# Side-chain choices in a minibinder for 3-hydroxyanthranilate 3,4-dioxygenase

Target, bacterial 3-hydroxyanthranilate 3,4-dioxygenase: MLKPLDFQKWIEEHRHLLKPPVGNAQIWQDTDFIVTVVGGPNRRTDYHDDPYEEFFYQMKGDAFLNVMENGKPGRFDLKEGAIFLMPPHVRHSPQRPEAGSVCLVIERTRPEGVKDGFEWYCQKCHSLLHRVEVQLRSIVKDLPPLFEQFYASKALRTCAECGAVHPGKE

Starting minibinder, 84 residues: GRGEYRRIVQALIDELRALLEEAAALAEEVGLPELKARHQTYQEIYEDIKNSEFIHRLPLQEFVKQIKGAIKLARELIAELRAQ

Folding the sequences together gives this model.
Amino acid sequence: MLKPLDFQKWIEEHRHLLKPPVGNAQIWQDTDFIVTVVGGPNRRTDYHDDPYEEFFYQMKGDAFLNVMENGKPGRFDLKEGAIFLMPPHVRHSPQRPEAGSVCLVIERTRPEGVKDGFEWYCQKCHSLLHRVEVQLRSIVKDLPPLFEQFYASKALRTCAECGAVHPGKE
Amino acid sequence: GRGEYRRIVQALIDELRALLEEAAALAEEVGLPELKARHQTYQEIYEDIKNSEFIHRLPLQEFVKQIKGAIKLARELIAELRAQ
């Protein structure tokens, strides 16, 4: 049985991971709940399609979630102190502009056969540019190769509806 | 089978190439820098479609979508060049 840990002490001991280049640290391994502390600054252009709910507690500093619903962009602010429950399958893109910000994120471990989606949208007309699906076992290992392929491809980044070229990583 | 499938994809790639060759000639005659730049962007898409290992490994539906998207953009560029 794991003992309770002092969360503030844990955060202080792991603060070097809560900034670029890493950006986050997972508290426990091989569990049904994935419990991650996320820092900043970090901006991203991908939208995540998680098959399960994601819980957010913005503990320090402000962040926001860009969302995309039926080609319509939206935004939910995560002001310091806010909690938020993201429903399954809502396309969301967390933006964390502040250095020193701290957010607790809780997700479910995905069973075998249950895949996550990651998508990019035209920044001008909001048409879907590209979607990948992945059996997500390790965010650190599984995502960078998939994302880099999008960033490196002019074809994937160019919107067939309006001709705008997505900036890639940004 | 697989041979027919490759022929269908190659026909689309050949169509894209032909459209971009037409667009290049028109862009040179028209001489507008912005339309030349659009042609260069679409030429880069064509080279990516031809040469990228990642693009070639996409599911067929996605690969065909990329080629057809580029064809649409090339046709729109030609129409705009001809309207000059």

The site spans helix and loop residues from target Gln149 to Val165 and faces binder helices 2, 3 and 4. All structures and binding outcomes here are computed predictions, unsupported by measurement. Each round makes replacements in the incumbent, the best binder so far.

## 1. Positions 65 and 72

What follows from changing lysine 65 to valine and lysine 72 to leucine?

Predicted affinity falls sharply. On binder helix 4, Lys65 grazes target Leu128 and Lys72 hydrogen-bonds to the backbone of target Ala160. Leucine's side chain cannot make that bond, which may contribute, but the variant cannot be placed reliably on the target.

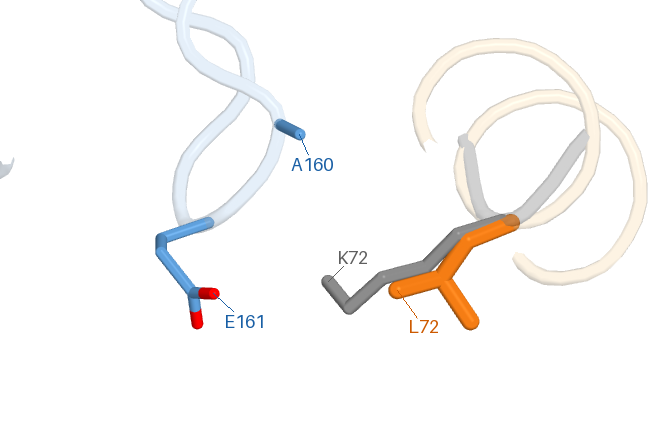
Lysine 72 (gray) to leucine (orange), overlaid on the incumbent's pose, with target Ala160 and Glu161 (blue). Here and below, any dashes link polar atoms that lie close in one sampled model; only those that persist from model to model count as bonds in the text.

## 2. Positions 55 and 72

How do isoleucine 55 to methionine and lysine 72 to arginine fare?

The pair is inferior by the score. Ile55, on binder helix 3, rests against target Leu156. Methionine stays hydrophobic and arginine stays positive, so shape may matter, but without a dependable pose the cause is unclear.

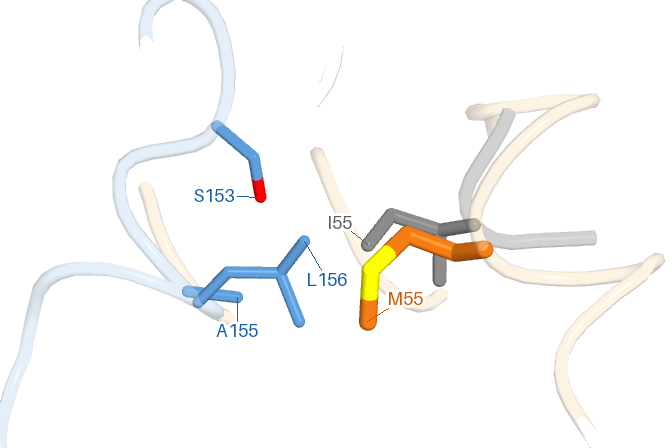
Isoleucine 55 to methionine, with target Ser153, Ala155 and Leu156.

## 3. Positions 69 and 72

What about glycine 69 to alanine with lysine 72 to tyrosine?

This is expected to reduce affinity greatly. Binder Gly69 lightly touches target Ala160, the partner of binder Lys72. An added methyl and a bulky ring could crowd that loop, though no trustworthy pose emerges to show it.

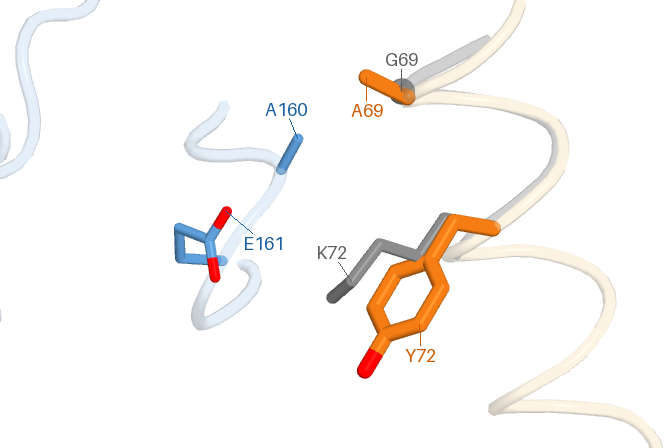
Glycine 69 to alanine and lysine 72 to tyrosine, overlaid on the incumbent's pose, with target Ala160 and Glu161.

## 4. Position 65

Does changing lysine 65 to asparagine matter?

Predicted affinity is essentially unchanged, and the incumbent stays. The faint contact with target Leu128 disappears, suggesting that neither it nor the positive charge contributes much.

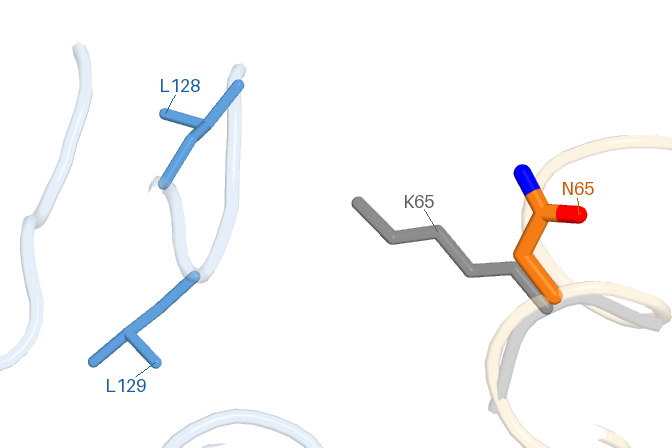
Lysine 65 to asparagine, with target Leu128 and Leu129.

## 5. Position 65

What does lysine 65 to valine do alone?

Predicted affinity falls, and the pose becomes uncertain. Since asparagine gives up target Leu128 harmlessly, the cost may lie in valine's branched, nonpolar side chain. The larger drop in round 1 suggests that binder Leu72 adds its own penalty.

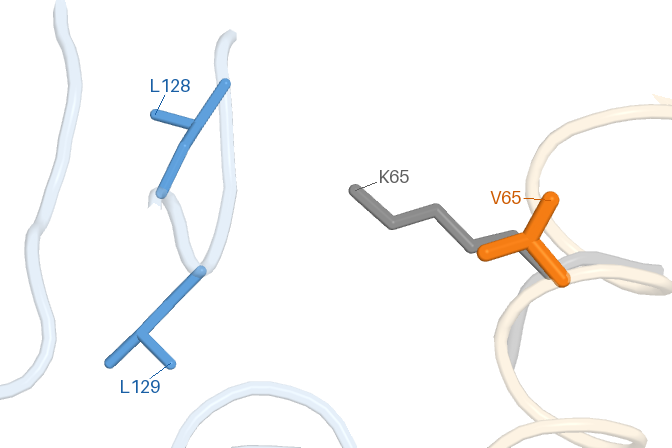
Lysine 65 to valine, with target Leu128 and Leu129.

## 6. Positions 54 and 73

What comes of phenylalanine 54 to methionine and leucine 73 to alanine?

By the score, the variant is far inferior. Binder Phe54 lies against target Gln149 and Leu156, and binder Leu73 against target Ala160. Shrinking both plausibly removes useful nonpolar surface, although the new contacts are unresolved.

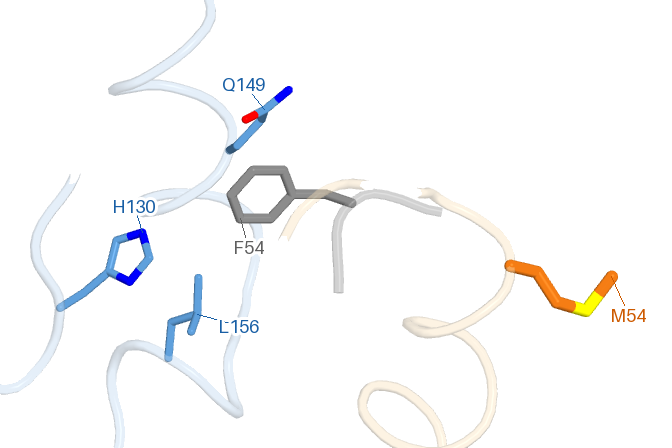
Phenylalanine 54 to methionine, overlaid on the incumbent's pose, with target His130, Gln149 and Leu156.

## 7. Position 55

How does isoleucine 55 to leucine compare?

Predicted affinity rises sharply, and this variant becomes the incumbent. Both isomers pack against target Leu156, so the contacts alone do not explain the gain. Leucine branches farther from the backbone, which may suit both the helix and the packing.

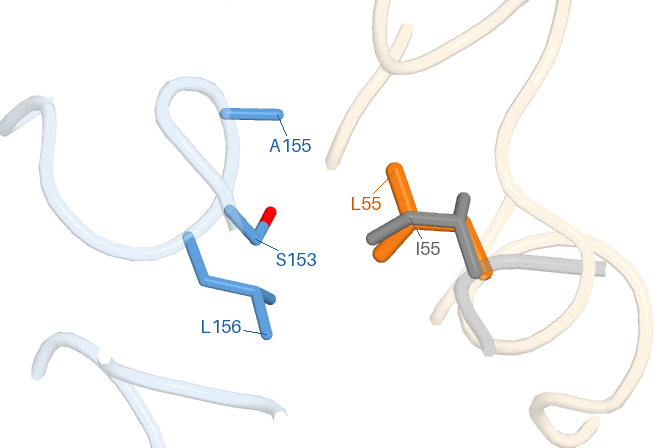
Isoleucine 55 to leucine, with target Ser153, Ala155 and Leu156.

## 8. Position 55

What happens on changing leucine 55 to lysine?

The replacement is expected to reduce affinity severely, and it yields no convincing bound arrangement. A charged group is probably a poor substitute for leucine against the hydrocarbon side chain of target Leu156.

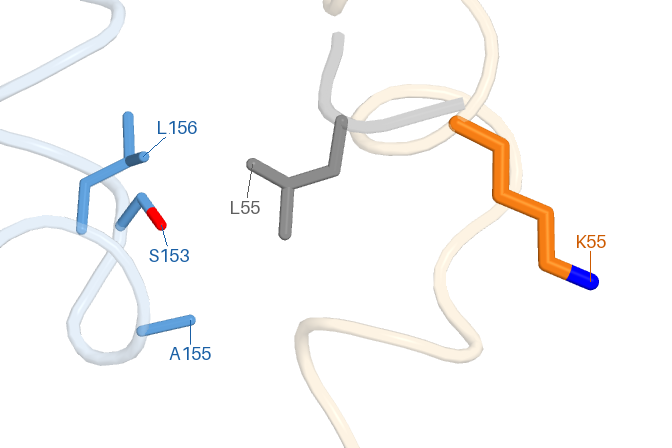
Leucine 55 to lysine, with target Ser153, Ala155 and Leu156.

## 9. Positions 54 and 72

Where do phenylalanine 54 to tyrosine and lysine 72 to tyrosine lead?

Predicted affinity falls steeply. Binder Tyr54 keeps the incumbent's packing against target His130, Gln149 and Leu156 and adds a hydrogen bond to His130. Binder Tyr72, however, loses the backbone bond to target Ala160 and only brushes it. That loss may outweigh the new bond, but neither replacement is tested alone.

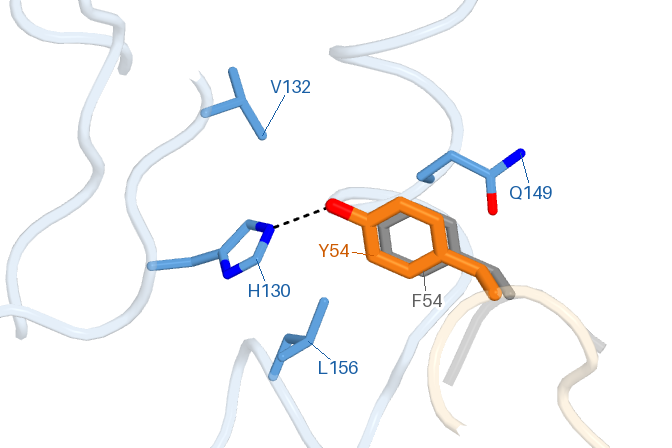
Phenylalanine 54 to tyrosine, with target His130, Val132, Gln149 and Leu156.

## 10. Positions 54 and 73

How about phenylalanine 54 to glutamine with leucine 73 to threonine?

The result is far inferior by the score and has no reliable pose. Polar side chains replace the hydrophobic ones facing target Leu156 and Ala160. As in round 6, at least one position seems to need its nonpolar bulk.

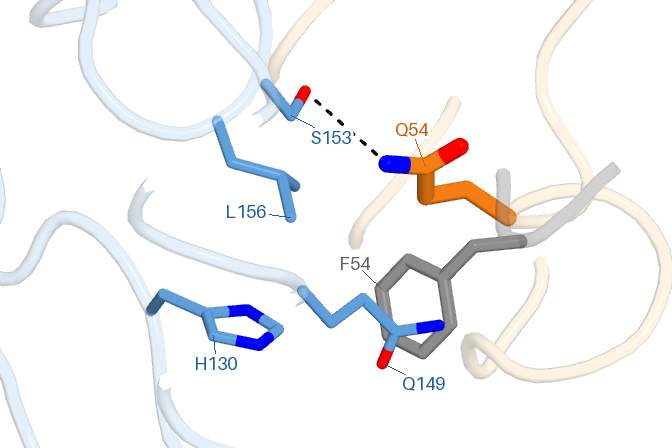
Phenylalanine 54 to glutamine, with target His130, Gln149, Ser153 and Leu156.

## 11. Position 66

What is the effect of glutamine 66 to tryptophan?

A large fall in predicted affinity follows. Gln66, on binder helix 4, sits against target Leu156. Tryptophan may be too big for that space, though the variant's placement is too uncertain to tell.

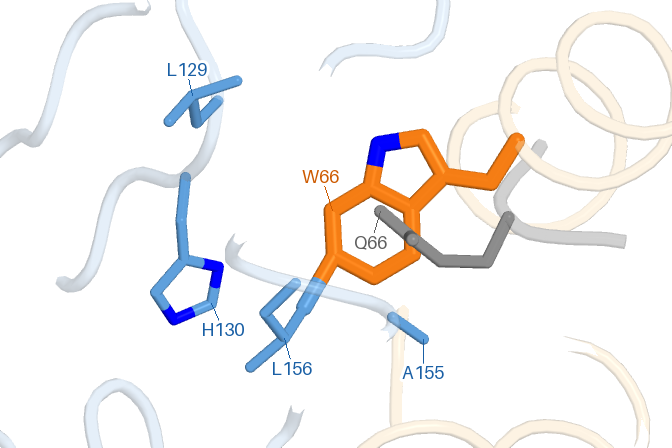
Glutamine 66 to tryptophan, with target Leu129, His130, Ala155 and Leu156.

## 12. Positions 13 and 66

What do isoleucine 13 to glutamate and glutamine 66 to valine bring?

They are expected to enhance affinity greatly, and both enter the incumbent. Position 13, on binder helix 1, has no lasting target contact before or after. Binder Val66 only skims target Ala155 and Leu156, while binder Ile49 gains packing against Ala155. A smaller residue at 66 may allow a closer fit, but the credit cannot be divided.

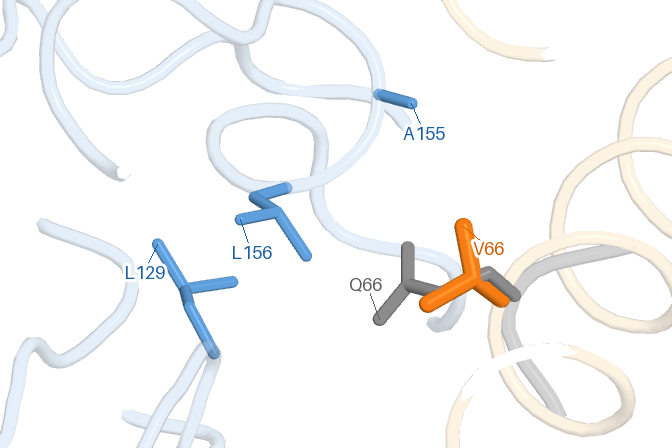
Glutamine 66 to valine, with target Leu129, Ala155 and Leu156.

## 13. Positions 48 and 73

How do aspartate 48 to glutamine and leucine 73 to methionine perform?

Predicted affinity falls markedly, with no clear pose. Asp48, on binder helix 2, hydrogen-bonds to target Ser153 and the backbone of Lys154 and Ala155. Longer, neutral glutamine probably fits this network poorly, although methionine may also disturb packing at target Ala160.

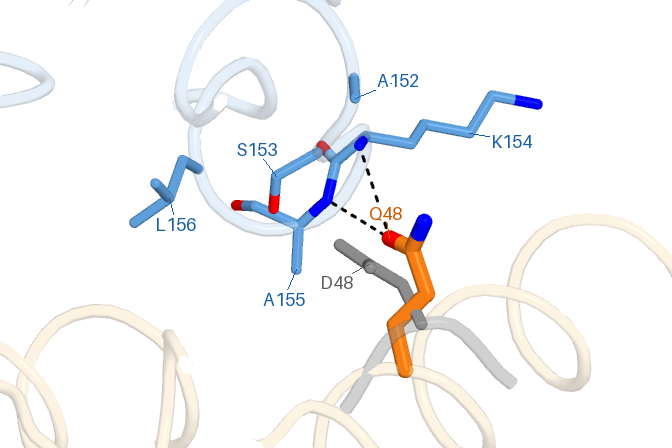
Aspartate 48 to glutamine, with target Ala152 through Leu156.

## 14. Position 45

What results from isoleucine 45 to asparagine?

It is far inferior by the score. Ile45, on binder helix 2, nestles against target Lys154, Ala155 and Thr158. Asparagine hydrogen-bonds to Thr158 but packs only against Ala155, while binder Leu73 gains contact with target Gly163. These additions apparently cannot repay the lost nonpolar packing.

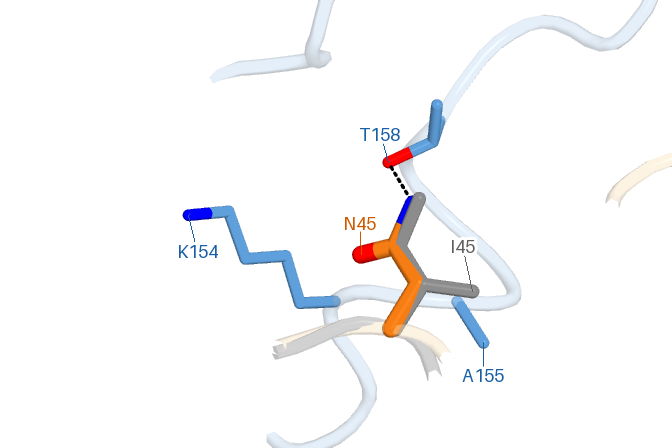
Isoleucine 45 to asparagine, with target Lys154, Ala155 and Thr158.

## 15. Positions 17 and 45

What happens with arginine 17 to glutamate and isoleucine 45 to valine?

The pair is superior by the score and is carried forward. Binder Val45 retains packing against target Lys154, Ala155 and Thr158, while position 17, on binder helix 1, makes no stable target contact either way. Binder Leu73 reaches target Gly163, but does so in round 14 too, so the contacts leave the gain unexplained.

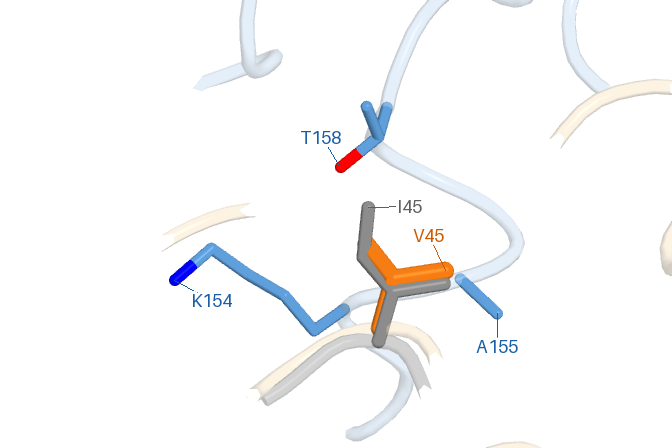
Isoleucine 45 to valine, with target Lys154, Ala155 and Thr158.

## What the target wants

The best design overall comes from round 15 and carries Glu13, Glu17, Val45, Leu55 and Val66. It is far superior to the start by the score, with a confidently predicted interface.

Final sequence: GRGEYRRIVQALEDELEALLEEAAALAEEVGLPELKARHQTYQEVYEDIKNSEFLHRLPLQEFVKVIKGAIKLARELIAELRAQ

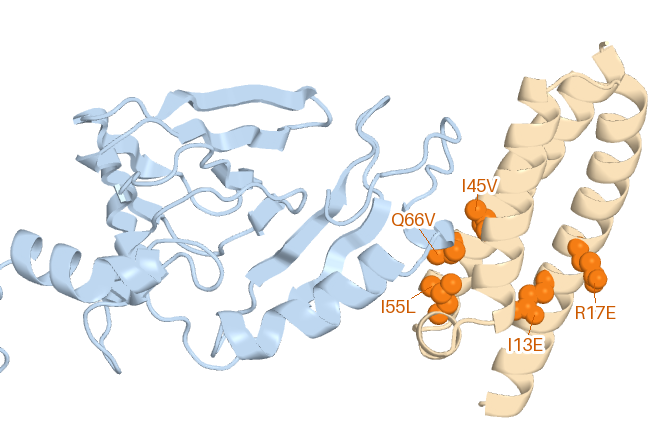
The final complex, with the target pale blue, the binder pale orange and side chains that differ from the start as orange spheres.

On binder helix 2, the predictions favor nonpolar Val45 and Ile49 against target Ala155. Beside them, acidic Glu44 forms a salt bridge with target Lys154, and acidic Asp48 bonds to target Ser153 and the following backbone. On helix 3, they favor aromatic Phe54 against target Gln149 and, most clearly, Leu55 against target Leu156. On helix 4, they favor a small residue at 66, Lys72 as a hydrogen-bond donor to the backbone of target Ala160, and hydrophobic Leu73 against target Ala160 and Gly163.

The predictions disfavor binder Asn45, Lys55, Val65 and Trp66. Replacements at 48, 54, 72 and 73 also fare poorly, though all are tested in pairs. Overall, the predictions favor preserving nonpolar packing and backbone hydrogen bonds over trading them for new polar contacts.